User: The target is an IclR family transcriptional regulator from Desulfovibrionaceae: MKESNANAATLRCLRIVEMMAGRVLDGLSNKDLADALRCPPPTVSRDLDTLMRAGWVQRLETGRWSLTPRPLQVAQAYSNHVTRTTTRIAELNQRIVSGALAMGGTGAA

My starting design is a 65-residue minibinder: MSEFARAFLDAMASEMRSKLDRHIERMARAGGLSPEQVAALREEADAGVEQFIREFVEEEERRSS

Computed backbone of the complex, before any changes:
Amino acid sequence: MKESNANAATLRCLRIVEMMAGRVLDGLSNKDLADALRCPPPTVSRDLDTLMRAGWVQRLETGRWSLTPRPLQVAQAYSNHVTRTTTRIAELNQRIVSGALAMGGTGAA
Amino acid sequence: MSEFARAFLDAMASEMRSKLDRHIERMARAGGLSPEQVAALREEADAGVEQFIREFVEEEERRSS
Repeated sequence: MKESNANAATLRCLRIVEMMAGRVLDGLSNKDLADALRCPPPTVSRDLDTLMRAGWVQRLETGRWSLTPRPLQVAQAYSNHVTRTTTRIAELNQRIVSGALAMGGTGAA
Repeated sequence: MSEFARAFLDAMASEMRSKLDRHIERMARAGGLSPEQVAALREEADAGVEQFIREFVEEEERRSS
């Protein structure tokens, strides 16, 4: 069976972000993540480094890891753009269907 | 921009485009829209996806420099 070869490290990084969203105040340790993901600690350390270099996680004074504001900012931007674009499309469609706007290269003649 | 950020952006932009395409297909079918009318709706979708991509890239560049 042929499946999409999603980047395993990328998918694992997204799973880490999901887990951290539930532990905002305390953060999670490498061990917490390694245990939950059933991954070797060095693999998790590499993923955390990737996420930190992307600006999505930060190391706390305790040595644990938590989210920066970036993942929330991205989710909000996505949602805002989907909503705005969907609204604009609906408005244009309504004008087209009602005959209030001539569309096409020939003009509405 | 990091490898992770680029892969994530590509996935989100693709998902956004797919969602908008499905929406437009439903509208076109329901309203019996011409190809030119569908193209006008697709232009709005393209603009929205481009705005999302631009905002994402600009923020990544600001944080990287």

How does it sit?

Reply: Its two helices lie along a largely helical surface. Binder F4 and F8 rest against target L14 and W56, M16 and F52 meet target Y78 and H81, and M27 and L41 reach the stretch around target N93. Binder Q51, E55 and E60 add polar contacts. All structures and outcomes here come from computer prediction rather than laboratory measurement. Each step makes substitutions in the template, the best design so far.

User: What does F4Q/L33M/E44Q/E60W do?

Reply: F4 nestles among target C13, L14, L51 and W56, and E60 forms a salt bridge with target R70. L33 and E44 only graze the surface. The variant scores far below the template, with no reliable placement. Losing both an aromatic anchor and a charge pair may explain it.

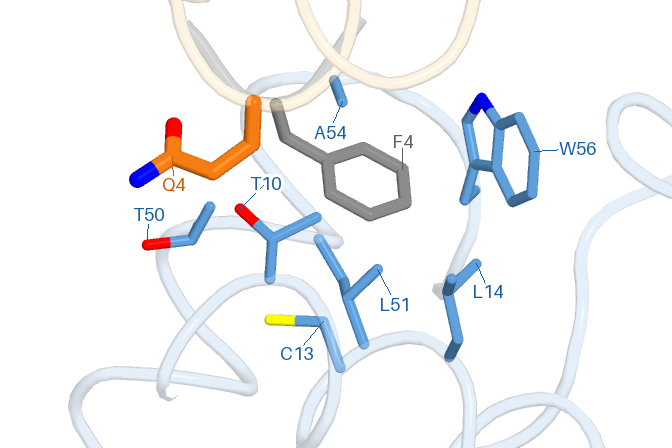
F4Q overlaid on the template's pose near target L14 and W56, with the old side chain gray, the new orange and target residues blue. These views use one predicted model apiece and draw its polar contacts as dashes; a bond that most other predictions lack is treated as absent in the text.

User: And E36R/A45G/E55R/E60P?

Reply: E55 hydrogen-bonds to target H81 and E60 pairs with target R70, while E36 and A45 make marginal contact. The calculation strongly disfavors this set and leaves its position uncertain. Proline and glycine could destabilize the second helix.

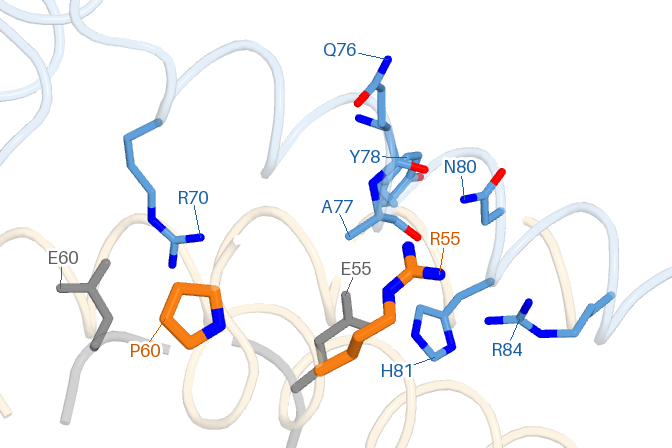
E60P and E55R overlaid on the template's pose near target R70, H81 and R84.

User: What about M27L/F52Q?

Reply: M27 lies against target I89, A90 and N93, and F52 against target A77, Y78 and H81. The pair is predicted to weaken binding greatly, and no dependable complex emerges. Glutamine probably cannot replace the ring's packing, though neither substitution is isolated.

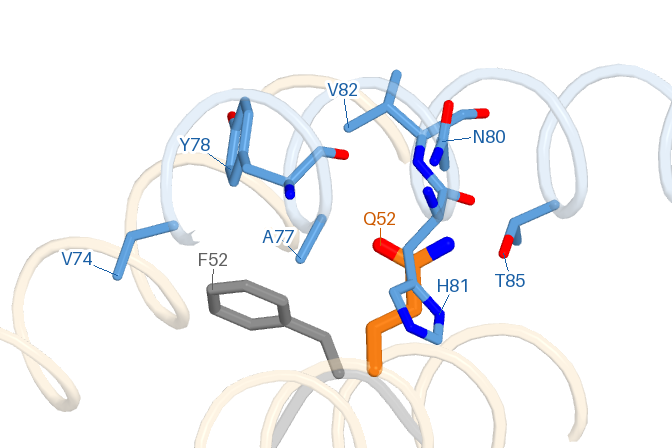
F52Q overlaid on the template's pose near target A77, Y78 and H81.

User: How does F4W/M27I/F52Q/E60L fare?

Reply: The original residues contact target W56, I89, Y78 and R70, respectively. This variant underperforms badly in silico and cannot be placed confidently, perhaps because contacts are disturbed all along the interface.

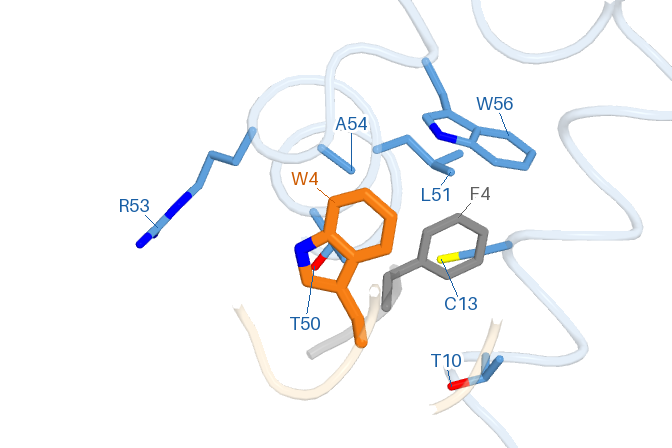
F4W overlaid on the template's pose near target C13, L51 and W56.

User: And F4W/G48F/F52Q/S64R?

Reply: Besides the two packed phenylalanines, this replaces G48, which skims target H81 and T85, and S64, which has no steady partner. It scores far below the template, with its position unresolved. A ring replacing glycine might crowd the target helix, compounding the other changes.

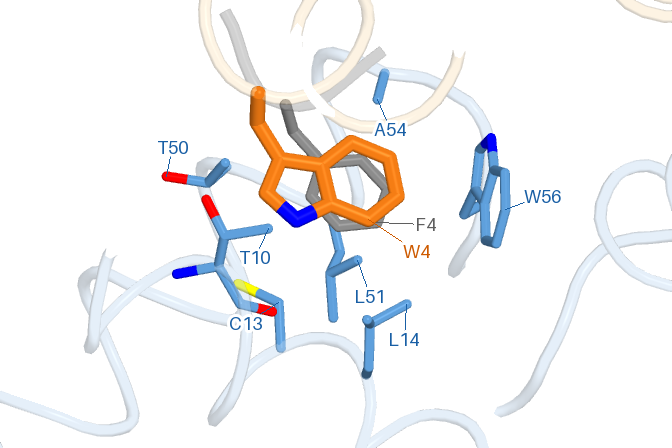
F4W overlaid on the template's pose near target L14, L51 and W56.

User: What happens with L41M/F56I?

Reply: L41 touches target L92 and N93, and F56 touches target V74. The variant scores about level with the template, which stays. M41 keeps those partners and adds target I89, while I56 still reaches V74. Both positions remain hydrophobic, which probably explains the tolerance.

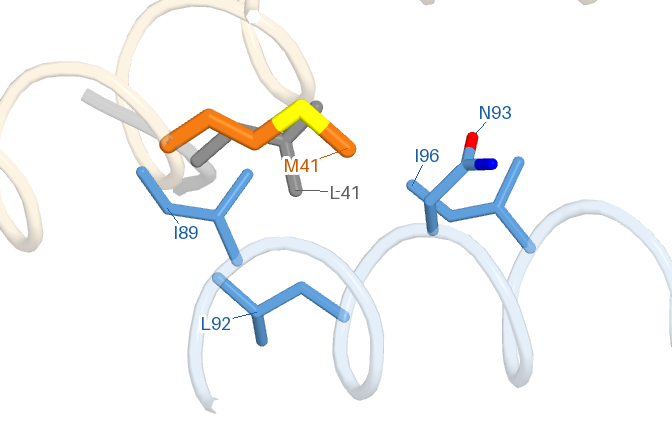
L41M beside target I89, L92 and N93.

User: What about just F4W/E60L?

Reply: F4 occupies the patch around target L14 and W56, and E60 pairs with target R70. The calculation heavily disfavors the change. W4 retains target C13, L51 and W56 but loses L14. L60 only brushes R70, and binder E59 loses contact with it too. A poorer ring fit, the missing salt bridge or both could be responsible.

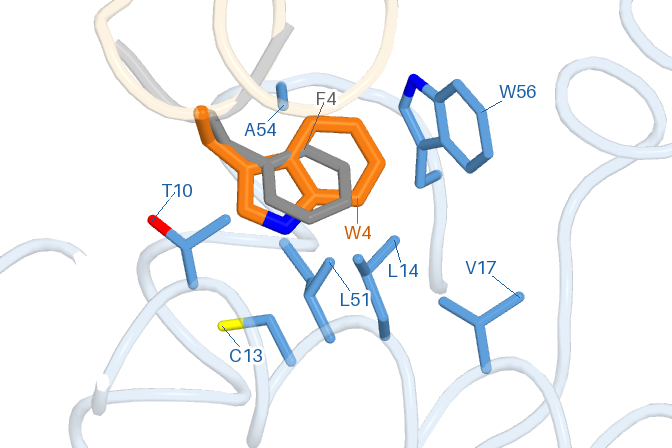
F4W beside target C13, L14, L51 and W56.

User: And L33R/Q37R/A40G/E55R?

Reply: Q37 rests on target I96 and M103, L33 and A40 lightly touch that region, and E55 bonds to target H81. Predicted binding is much weaker, with no trustworthy arrangement. Arginines may suit neither that hydrophobic patch nor the surroundings of target R84.

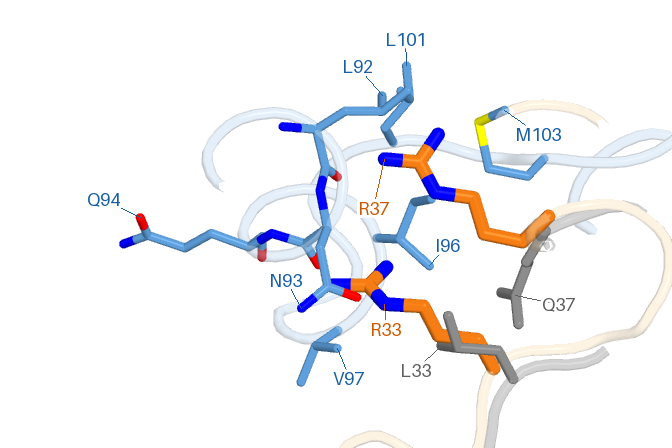
Q37R and L33R overlaid on the template's pose near target I96, V97 and M103.

User: What does E3R/L41V/E44S/A45G give?

Reply: L41 packs against target L92 and N93, E44 and A45 graze target I89, and E3 has no lasting contact. The variant scores far lower and finds no convincing placement. Shorter side chains may thin the packing, and valine, serine and glycine could weaken the helix.

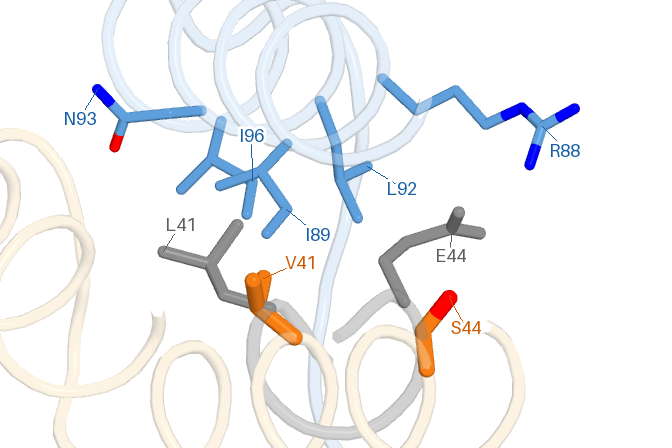
L41V and E44S overlaid on the template's pose near target I89, L92 and N93.

User: And E55N/F56L?

Reply: E55 bonds to target H81, and F56 leans on target V74. The pair underperforms in silico. N55 keeps the hydrogen bond, but L56 only skims target V74 and A77. Looser packing or the lost negative charge could account for the drop.

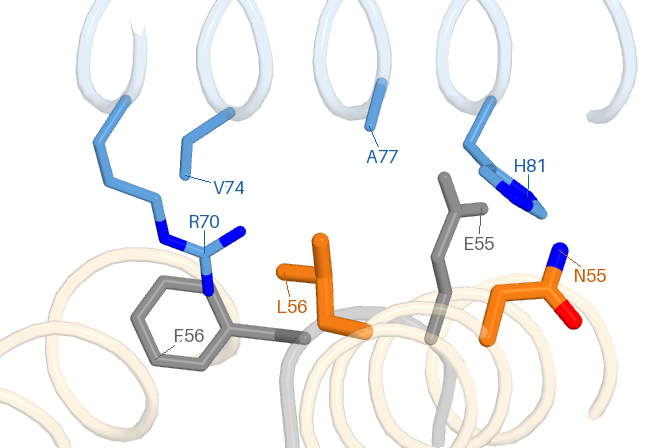
F56L and E55N beside target V74, A77 and H81.

User: How about M16R/G31N?

Reply: M16 contacts target Y78, H81 and V82, while G31 has no stable partner. Predicted binding is essentially unchanged, so the template stays. R16 keeps Y78 and V82, and N31 reaches target V97. Elsewhere, a salt bridge to target R84 appears while some packing disappears, so gains and losses may cancel.

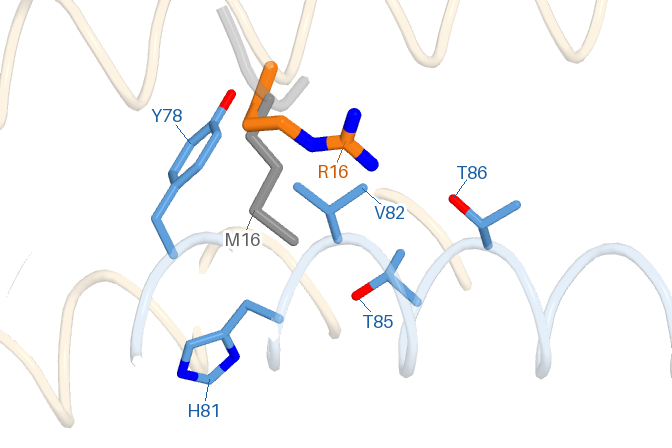
M16R beside target Y78, H81 and V82.

User: What about L33P/E36D/Q37D/F52Q?

Reply: Q37 meets target I96 and M103, F52 sits against target Y78 and H81, and L33 and E36 are peripheral. This step is strongly disfavored by the calculation, leaving the binding mode unclear. Losing the F52 ring is again a plausible contributor.

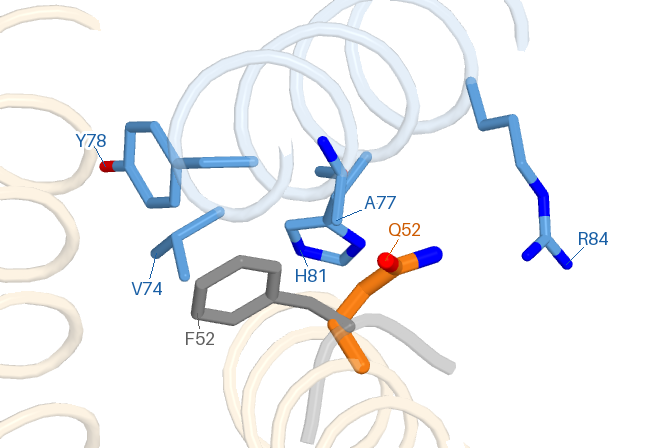
F52Q beside target A77, Y78 and H81.

User: And F4H/M12K/L20I/H23R?

Reply: These first-helix residues touch target W56, Y78, T85 and T86, respectively. The variant scores far below the template and lacks a reliable orientation. Polar or charged groups at positions 4 and 12 probably suit the hydrophobic contacts poorly.

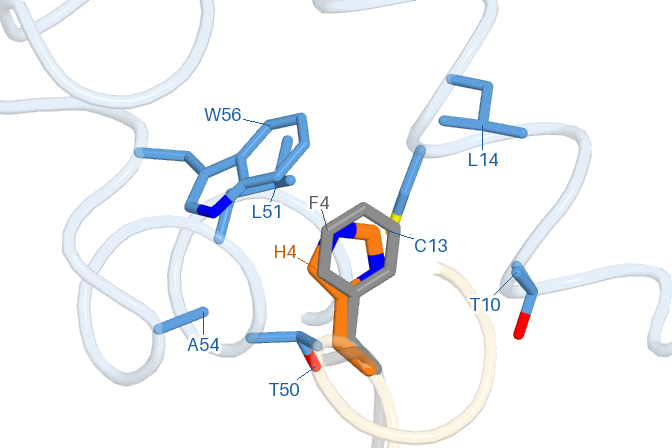
F4H overlaid on the template's pose near target L14, L51 and W56.

User: What does Q51E/E55D do?

Reply: Q51 hydrogen-bonds to target R88, and E55 to target H81. The pair is predicted to strengthen binding and becomes the template. E51 forms salt bridges with target R84 and R88, while the shorter D55 keeps the H81 bond. Better charge matching is the likely reason, although the substitutions are not separated.

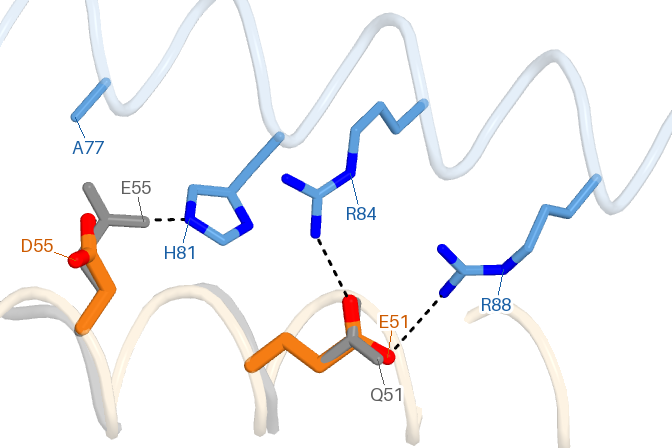
Q51E and E55D beside target H81, R84 and R88.

User: And A11L/H23M/M27L/A40L?

Reply: H23 touches target T86, and M27 touches target I89, A90 and N93. A40 grazes target L92 and M103, while A11 has no steady contact. The variant outperforms the template in silico and replaces it. M23 spans target T86, I89 and A90, L27 keeps N93, and L40 meets target I96 and M103. Binder L11 makes only light contact. Broader hydrophobic coverage probably helps, but no single substitution can take the credit.

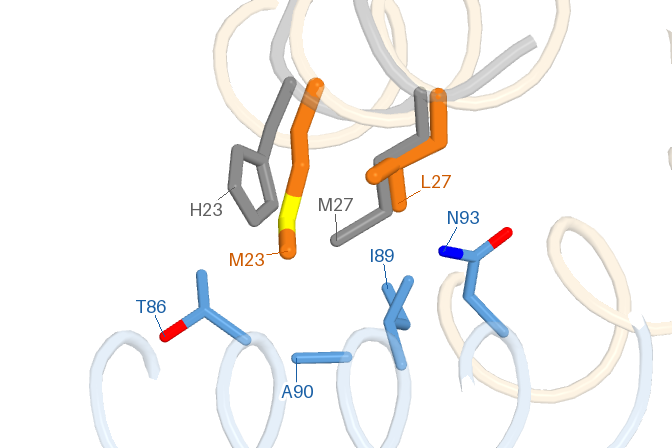
M27L and H23M beside target T86, I89, A90 and N93.

User: What about E44D/G48T?

Reply: In this template, E44 lies against target R88 and I89, and G48 skims target H81 and T85. The pair scores far lower, with no credible placement. Aspartate may be too short, or threonine may crowd a close approach between helices.

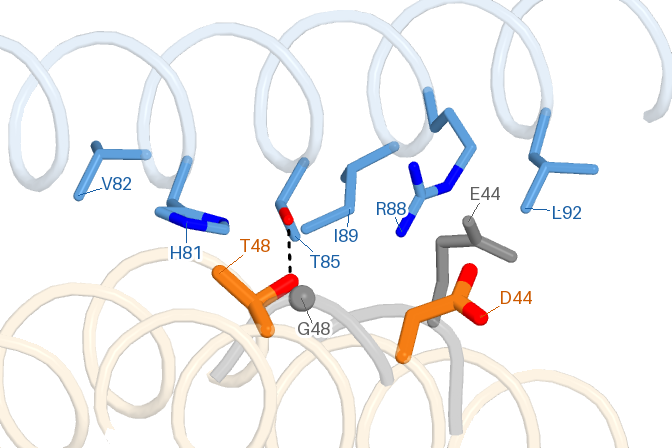
E44D and G48T beside target H81, T85, R88 and I89.

User: And M12S/E15K/I24S/E44F?

Reply: M12 rests on target Y78, which E15 brushes. I24 and E44 meet target I89, with E44 also touching target R88. The set is predicted to weaken binding sharply, and its geometry is uncertain. The serines likely remove useful packing, while E44F takes an acid away from a basic surface.

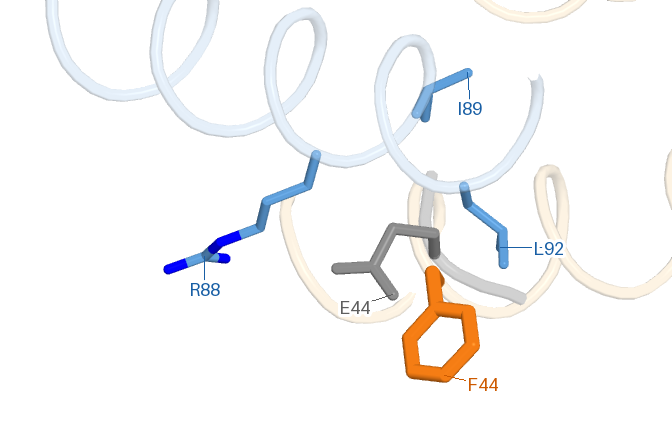
E44F overlaid on the template's pose near target R88, I89 and L92.

User: Which design comes out best?

Reply: The one carrying A11L/H23M/M27L/A40L/Q51E/E55D, which scores far above the start and has a confidently predicted interface: MSEFARAFLDLMASEMRSKLDRMIERLARAGGLSPEQVALLREEADAGVEEFIRDFVEEEERRSS

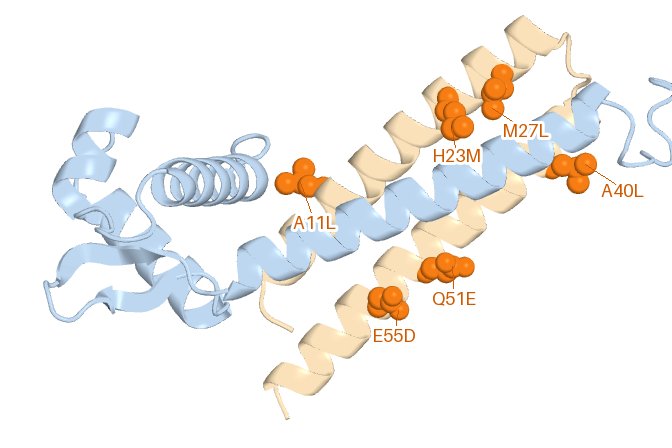
The final complex, with the target pale blue, the binder pale orange and side chains that differ from the start as orange spheres.

User: What does this target want from a binder?

Reply: The predictions favor a long hydrophobic face with acids beside it. Binder F4 and F8 cover the patch around target L14 and W56, while M12, M16 and F52 surround target Y78. Aliphatic side chains at binder positions 23, 24, 27, 40 and 41 cover the stretch from target T86 to M103. Position 56 appears to need a hydrophobic group that reaches target V74. The favored acids are E51 facing target R88, D55 facing target H81 and E60 facing target R70, with E44 also lying against R88.

The predictions argue against replacing F4 or E60, putting glutamine at 52 or arginine at 55, enlarging G48, or adding glycine or proline to the second helix. Each of these changes comes bundled with others, so their individual costs remain inferences.